# Designing a minibinder for a Flavobacteriaceae thioesterase

The target is a thioesterase from Flavobacteriaceae.

Target sequence: MQIFKKEIKVVQDDLDQLNHVNNVRYVQWIQDIAEAHWLKNASQNILDNYYWVLVKHTINYKGQAFLGDTVLIKTFVESSKGVSSIRKVEMHNQNSEKLIITSETKWCLIDKKNNRPTRITSEIAEMFN

Starting binder sequence: QEEKRLRERFETEDLEIEITATEEGGELTVEIDYRYYDLGPDRYKVLEFTQKPMEEVLRKAAR

This is the structural model for those sequences.
């Protein structure tokens, strides 16, 4: 199971009117790290032939982050079965060491030639191992 | 002990999303379900469409 990590320093634009990170901004960060993890592993041939669509996103809000905090984001693909994969994301406030968010996303693999769901190949499943 | 649940549906030409916000024991859980009417590689539009609906649901859930 390959764990991919990213650090984000909280800036003013990330905050809501209550001066903590906007709860919707975390959704953006989750999708960004999933894309970065995919692009790190996928060959150009795979990128030319496949894309993912998000079908379900479950987010549990556990804590908060504030201006100047560093948020450590970790992600991995927990499972791949049929046409779908399950991705987990965790975010910790590196300064307080508290869990900020956990998330599960379900993605469906799409064949670019016909824009239809397609079975996840062993090559694609194994690239996240 | 008491669960508060808000569920709302939002739709464009290309997709429908359903957002469920559940608050229980001081913990907020948000579920977003996506249904595509037509598929394409434009993942950027999904994120853009989700932002305002999610802001609305979260605002209502906080009341």
């Amino acid at each position: 199971m390959q764990i991919f990590k990213k650090e984000i320093k909280v800036v003013q634009d990330d905050l809501d009117q209550l001066n903590h990170v906007n709860n919707v901004r975390y959704v953006q960060w989750i999708q960004d790290i999933a894309e970065a993890h995919w692009l790190k592993n996928a060959s150009q041939n795979i990128l030319d032939n496949y894309y993912w669509v998000l079908v379900k996103h479950t987010i549990n809000y556990k804590g908060q982050a504030f201006l100047g905090d560093t948020v450590l984001i970790k992600t991995f693909v927990e499972s791949s079965k049929g046409v779908s994969s399950i991705r987990k994301v965790e975010m910790h406030n590196q300064n307080s060491e508290k869990l900020i968010i956990t998330s599960e996303t379900k993605w469906c693999l799409i064949d670019k030639k016909n824009n239809r769901p397609t079975r996840i190949t062993s090559e694609i499943a194994e690239m996240f191992n | 002990q008491e669960e508060k649940r808000l569920r709302e549906r939002f739709e464009t030409e290309d997709l429908e999303i359903e957002i469920t916000a559940t608050e229980e024991g001081g913990e907020l859980t948000v579920e977003i379900d996506y249904r595509y009417y037509d598929l394409g590689p434009d993942r950027y539009k999904v994120l853009e469409f989700t932002q305002k609906p999610m802001e609305e649901v979260l605002r209502k859930a906080a009341r």

All structures and binding effects described here are computed, not measured.

## The binder's third strand and the loop after it

In round 1, the p.Tyr34Asp/p.Gly40Lys variant is predicted to associate with the target far less readily than the starting design. Originally, Tyr34 in the binder's third strand lies against target Leu54 and Val55 and pairs its backbone with Val55, while the loop's Gly40 makes a backbone hydrogen bond to target Tyr51. The variant cannot be placed reliably on the target. A charged aspartate probably suits those hydrophobic neighbours poorly, though either mutation could be responsible.

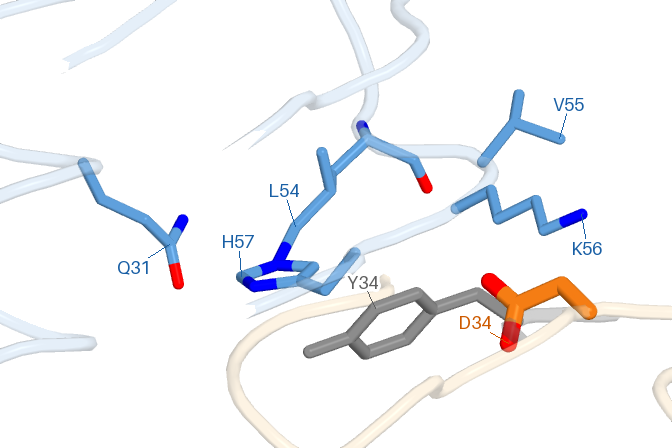
Binder p.Tyr34Asp near target Leu54, Val55 and Lys56, with the old side chain gray, the new one orange and target residues blue. Throughout, dashed lines are the polar contacts of just the one model drawn; the text counts only contacts that most of the models share.

Applied to the starting design in round 2, p.Tyr36Val/p.Gly40Arg is predicted to be detrimental to binding. Binder Tyr36 rests on target Val53 and Leu54 and hydrogen-bonds to the Leu54 backbone. Valine, shorter and without a hydroxyl, only grazes Val53. Since Arg40 preserves the backbone bond to target Tyr51, losing the tyrosine is the likelier cause.

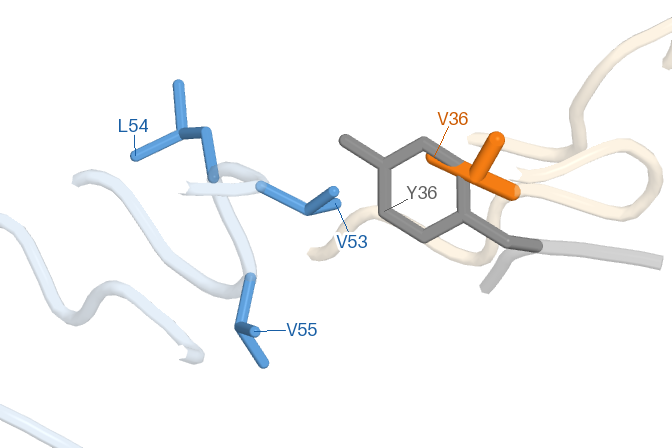
Binder p.Tyr36Val beside target Val53, Leu54 and Val55.

## The binder's helix and the strand alongside it

In round 3, p.Glu2Asn/p.Arg43Gln renders the binder more potent in the prediction, and this becomes the best design so far. Binder position 2 makes no lasting contact before or after. Neither does Arg43 in the binder's helix, but Gln43 sits against target Val53 and hydrogen-bonds to the backbone of target Leu54. Next door, binder Tyr44 gains hydrogen bonds to target Asp32 and Glu35. A smaller, neutral amide may let the helix settle closer, although the two mutations are not tested apart.

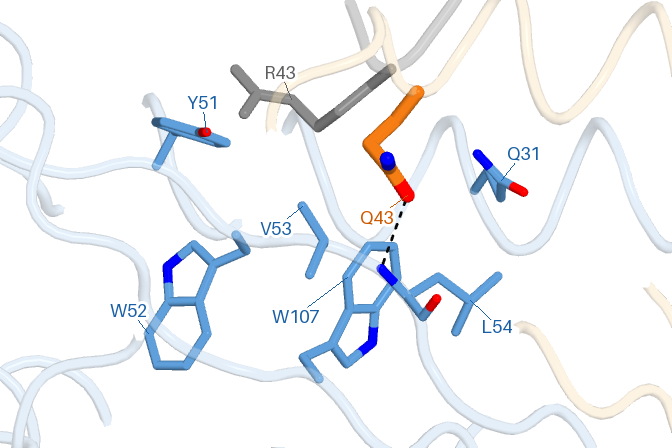
Binder p.Arg43Gln among target Gln31, Val53, Leu54 and Trp107.

Checked in silico, round 4's p.Tyr34Met/p.Glu55Tyr looks like a large downgrade from the best design so far. Met34 retains the backbone pairing and the contacts with target Leu54 and Val55, but misses target Lys56, which the tyrosine now reaches. On the binder's helix, Tyr55 adds packing against target Asn22 and Val24. However, binder Asp33 loses its salt bridge to Lys56, and binder Gln43 lets go of Val53 and Leu54. The extra helix contact apparently cannot offset these losses.

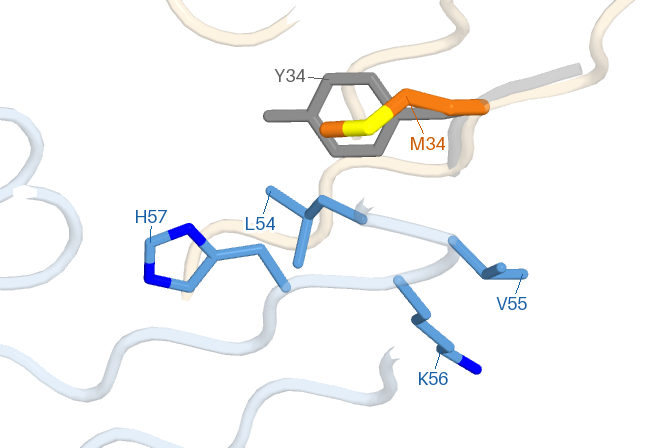
Binder p.Tyr34Met beside target Leu54, Val55, Lys56 and His57.

As I read the prediction for round 5, p.Asp33Leu/p.Gly40Glu is a gain for binding. Leu33 gives up the aspartate's salt bridge but stays against target Lys56, whose long hydrocarbon stem can suit a leucine. Binder Glu31 leaves target Thr58 and takes over the salt bridge. Glu40 loses the backbone bond to target Tyr51 and only brushes the surface, while binder Leu39 gains contact with target Val53. The benefit may come from giving Lys56 both a hydrophobic neighbour and a charged partner. Both mutations join those of round 3 in the best design so far.

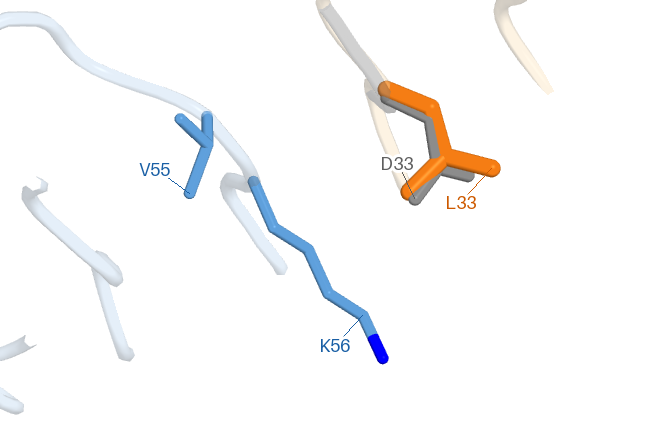
Binder p.Asp33Leu next to target Val55 and Lys56.

In round 6, the p.Glu11Val/p.Met54Leu variant is expected to associate less readily than the best design so far. Binder position 11, in the first strand, stays clear of the target. In the helix, Leu54 touches target Val24 and Val27 just as methionine does, yet binder Leu39 slips off target Val53 and Ile110. A branched side chain may seat the helix differently, but the local contacts do not explain the decline.

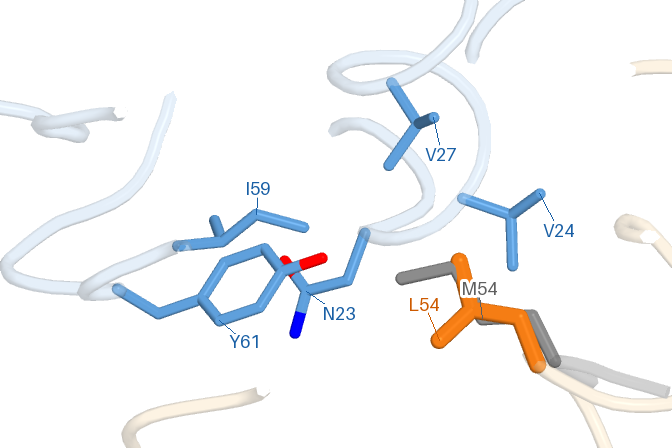
Binder p.Met54Leu near target Asn23, Val24 and Val27.

## Side chains along the paired strands

Applied in round 7, p.Glu31Gln/p.Tyr36Leu is predicted to be strongly detrimental to binding. Binder Gln31 still lies against target Lys56 but has no charge for a salt bridge. Binder Leu36 keeps target Val53 while losing both the packing and the hydrogen bond at target Leu54. Each mutation removes a polar interaction, so both may contribute.

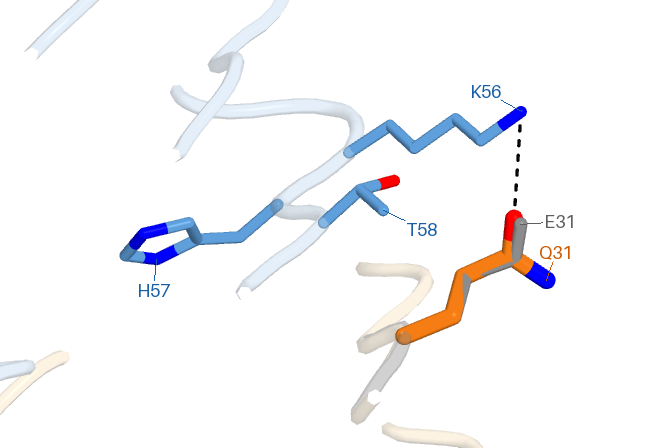
Binder p.Glu31Gln beside target Lys56, His57 and Thr58.

In round 8, p.Leu28Met/p.Tyr36Asn renders the modelled binder less potent. Met28, early in the binder's third strand, preserves leucine's backbone bond and packing with target Tyr61. Asn36 holds none of the tyrosine's contacts. With valine, leucine and asparagine all falling short here, the site seems to favor a side chain that both covers target Val53 and Leu54 and reaches the backbone with a polar tip.

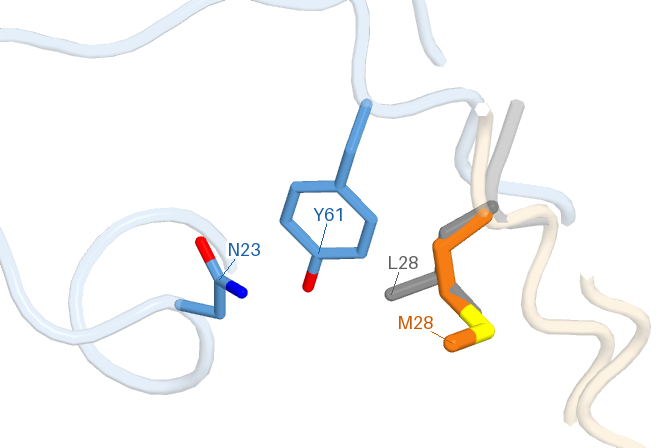
Binder p.Leu28Met near target Asn23 and Tyr61.

## Where the strand, loop and helix meet

Checked in silico, round 9's p.Tyr34Ile/p.Tyr44Asp looks like a downgrade. Binder Ile34, like methionine before it, keeps target Leu54 and Val55 but misses Lys56. Binder Tyr44 normally lies on target Gln31 and Glu35 and hydrogen-bonds to Asp32 and Glu35. Aspartate gives this up and places a negative charge near Glu35. Either change could matter.

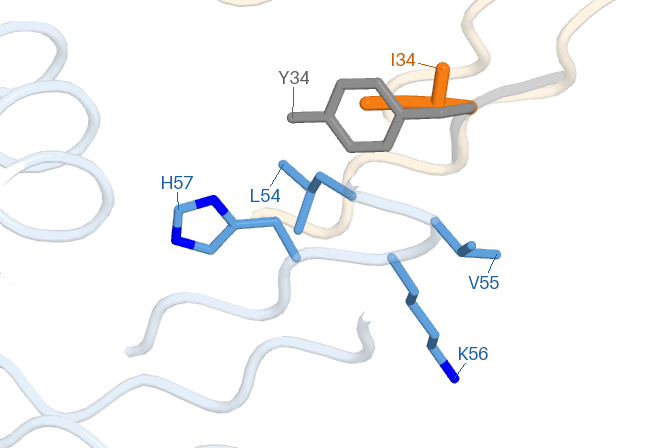
Binder p.Tyr34Ile beside target Leu54, Val55, Lys56 and His57.

The way I see round 10, p.Glu27Leu/p.Tyr44Leu is a predicted loss for binding. At the start of the binder's third strand, Leu27 trades a salt bridge with target Lys62 for a glancing contact with target Tyr61. Binder Leu44 cannot hydrogen-bond to the acidic residues of the target's helix and finds no stable contact. Hydrophobic side chains seem to offer little at these two charged sites.

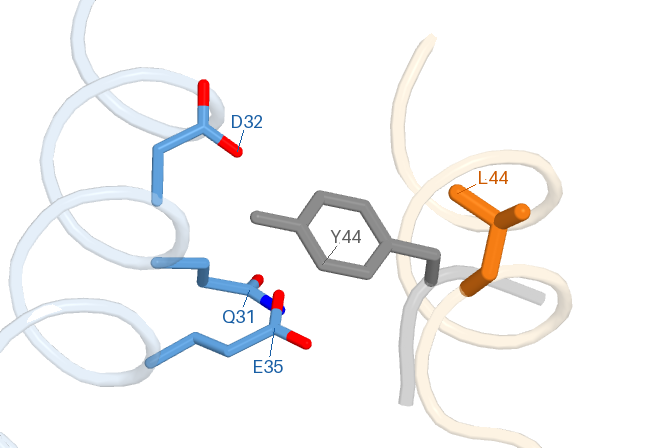
Binder p.Tyr44Leu facing target Gln31, Asp32 and Glu35.

In round 11, the p.Tyr34Ser/p.Leu39Phe variant is predicted to associate far less readily than the best design so far. Binder Ser34 retains only the backbone bond to target Val55. In the binder's loop, Phe39 keeps target Val53 and Ile110, exchanges Asn115 for Pro117, and adds a backbone bond to Tyr51. With the loop still engaged, the lost packing at position 34 is the stronger suspect.

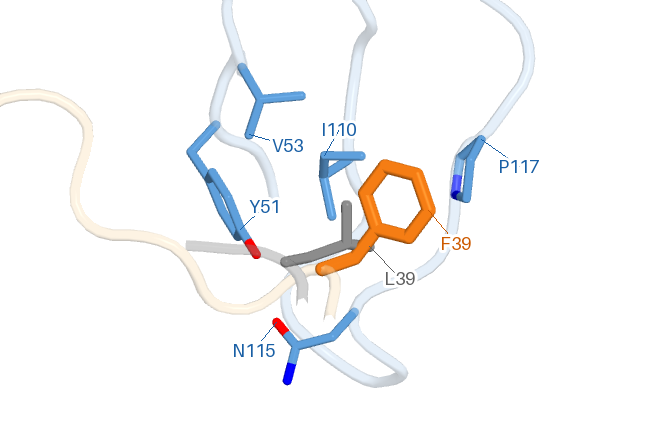
Binder p.Leu39Phe among target Tyr51, Val53, Ile110, Asn115 and Pro117.

Applied in round 12, p.Pro41Ile/p.Tyr44Glu is predicted to be roughly neutral for binding, and the round 5 design stays in place. Binder Ile41 loses proline's contact with target Tyr51, and binder Glu44 trades the tyrosine's interactions for a like charge near target Glu35. The loop may compensate, as binder Leu39 gains target Tyr51 and Pro117 and binder Glu40 meets target Asn115. Neither Pro41 nor Tyr44 is indispensable, then, and charge repulsion alone is a doubtful explanation for round 9.

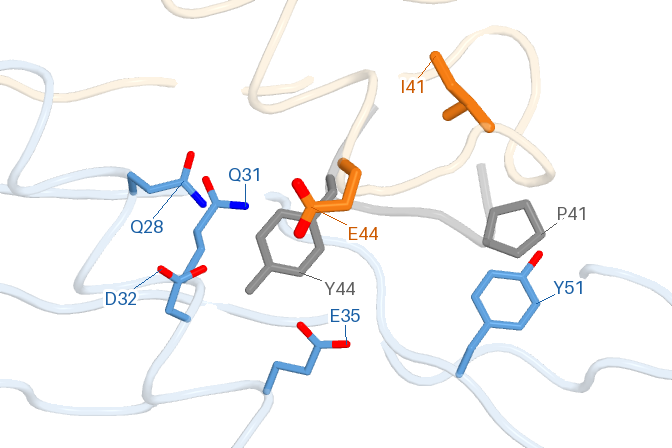
Binder p.Tyr44Glu and p.Pro41Ile with target Gln31, Asp32, Glu35 and Tyr51.

## The binder's loop and the far end of its helix

In round 13, p.Pro41Met/p.Leu58Phe renders the binder much less potent in the prediction. Binder Met41 loses target Tyr51, but so does isoleucine in round 12, without a net penalty. Near the end of the binder's helix, Leu58 only skims target Asn23 and Val24, whereas Phe58 presses on both and on Tyr61. Meanwhile, binder Leu39 loses target Ile110 and Asn115. The bulky ring may shift the binder, gaining contact at one end at the other's expense.

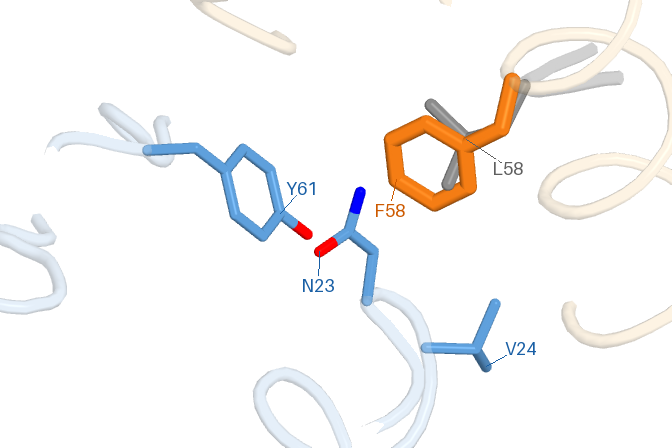
Binder p.Leu58Phe near target Asn23, Val24 and Tyr61.

Checked in silico, round 14's p.Leu39Gln/p.Met54Ala looks like a major downgrade. Polar Gln39 abandons the binder loop's hold on target Val53, Ile110 and Asn115. Binder Ala54 still touches target Val24 but no longer reaches Val27. Hydrophobic contact shrinks at two separate sites, which plausibly accounts for the size of the drop.

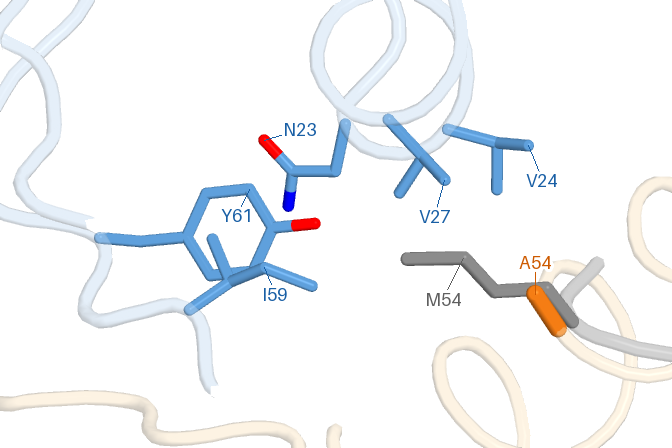
Binder p.Met54Ala near target Asn23, Val24 and Val27.

To my eye, round 15's p.Leu39Phe/p.Gln51Ile is a loss for predicted binding. Binder Phe39 again finds target Pro117 and a backbone bond to Tyr51, but this time keeps Asn115 and leaves Val53 and Ile110. In the binder's helix, Ile51 touches target Val24 as glutamine does. The ring's different placement here and in round 11 suggests a less settled fit than leucine's, though its effect is never isolated.

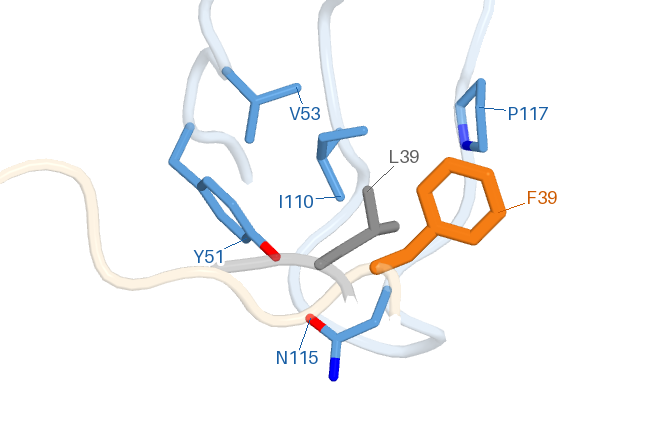
Binder p.Leu39Phe with target Tyr51, Val53, Ile110, Asn115 and Pro117.

## The strand pairing and its flanking contacts

In round 16, the p.Glu31Met/p.Met54Gln variant is expected to associate far less readily than the best design so far. No dependable binding arrangement emerges, so the explanation rests on what is removed. Binder Met31 cannot form the salt bridge to target Lys56, and binder Gln54 offers a polar amide where methionine covers target Val24 and Val27.

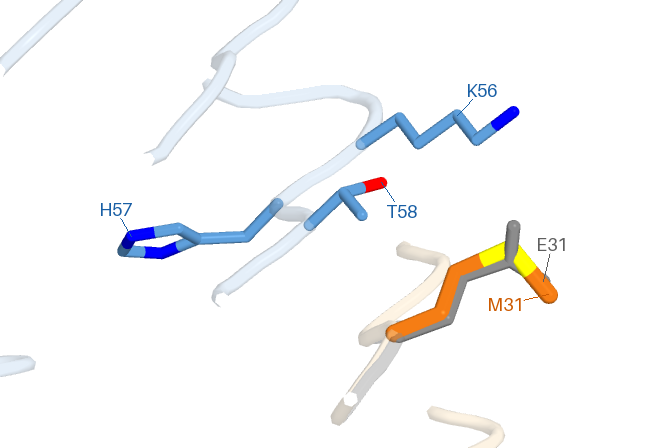
Binder p.Glu31Met beside target Lys56, His57 and Thr58.

Applied in round 17, p.Ile32Ala/p.Glu40Asp is predicted to be highly detrimental to binding. Binder Ala32 keeps the backbone bond to target His57, and binder Asp40, like glutamate, makes only marginal contact with target Tyr51. These small differences do not explain so large a drop. Isoleucine favors strand conformations more than alanine does and may support the binder's fold, which could be why binder Tyr34 and Gln43 both lose contacts.

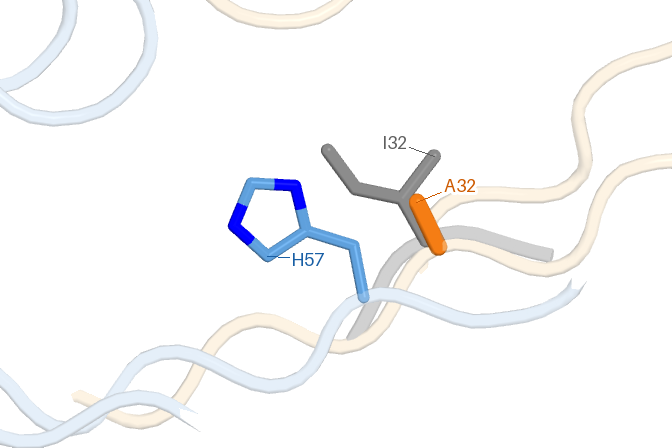
Binder p.Ile32Ala opposite target His57.

In round 18, p.Glu31Trp/p.Gln43Asn renders the binder far less potent by prediction, with no trustworthy model of the complex. Binder Trp31 replaces the charged partner of target Lys56 with a bulky ring. Binder Gln43 hydrogen-bonds through its backbone to target Gln31, rests on Val53 and Trp107, and reaches the Leu54 backbone. Asparagine, one carbon shorter, may not span that distance.

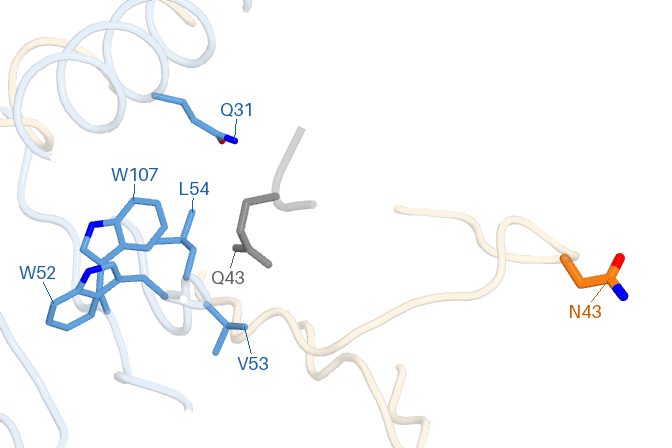
Binder p.Gln43Asn, laid onto the earlier design's pose, with target Gln31, Val53, Leu54 and Trp107.

Checked in silico, round 19's p.Leu28Phe/p.Pro41Ala looks like a severe downgrade, again without a convincing placement on the target. Phenylalanine may crowd target Tyr61 where binder Leu28 fits, and alanine removes the binder proline that lies on target Tyr51. Because proline proves replaceable in round 12, crowding is a reasonable guess, but the cause is unresolved.

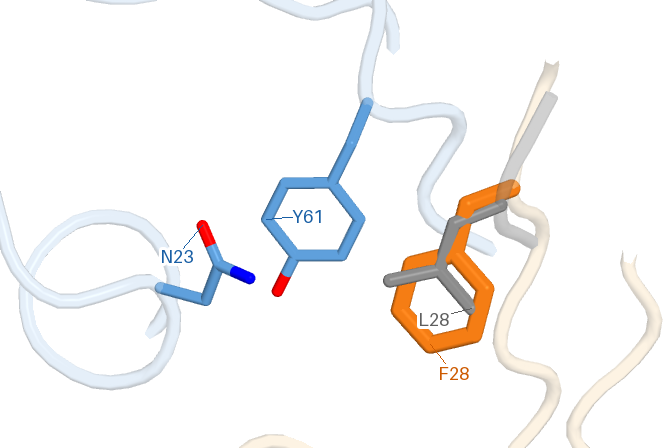
Binder p.Leu28Phe near target Asn23 and Tyr61.

## What this target wants from a binder

The best design overall comes from round 5. It carries p.Glu2Asn/p.Asp33Leu/p.Gly40Glu/p.Arg43Gln, has a confidently modelled interface, and is predicted to bind better than the starting design.

Final binder sequence: QNEKRLRERFETEDLEIEITATEEGGELTVEILYRYYDLEPDQYKVLEFTQKPMEEVLRKAAR

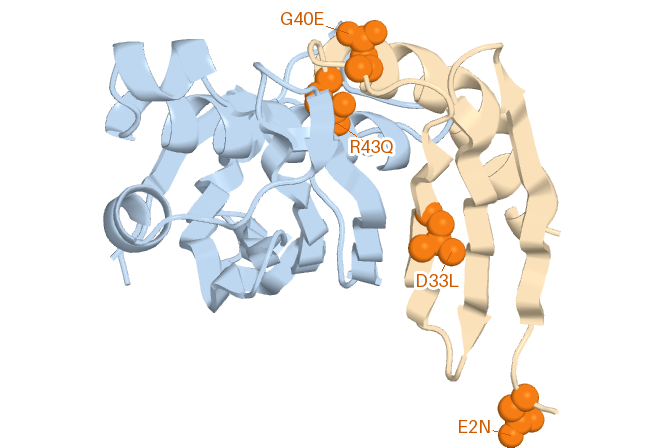
The final complex, with the target pale blue, the binder pale orange and side chains that differ from the start as orange spheres.

The predictions favor a binder strand that pairs with the target's, through backbone bonds from Leu28, Val30, Ile32 and Tyr34 to target Tyr61, Ile59, His57 and Val55, respectively. Pairing alone seems insufficient. Tyrosines at binder positions 34 and 36 cover the target's Val53 to Lys56 stretch, and every variant replacing either is predicted to bind less well. The same holds for binder Glu31, which shares target Lys56 with Leu33. Binder Glu27 supplies an acidic partner for target Lys62.

Beyond the strand, the models favor leucine at binder position 39 against target Val53 and Ile110, glutamine at 43 to reach the target Leu54 backbone, and methionine at 54 over target Val24 and Val27. Binder Tyr44 complements the target's acidic Asp32 and Glu35, although it and Pro41 can be replaced together at little predicted cost.

The predictions argue against shrinking the binder's hydrophobic anchors or Ile32, removing the charge at 31, and adding aromatic bulk at 28, 55 or 58. Since every round changes two residues, these preferences remain inferences, strongest where several different replacements agree.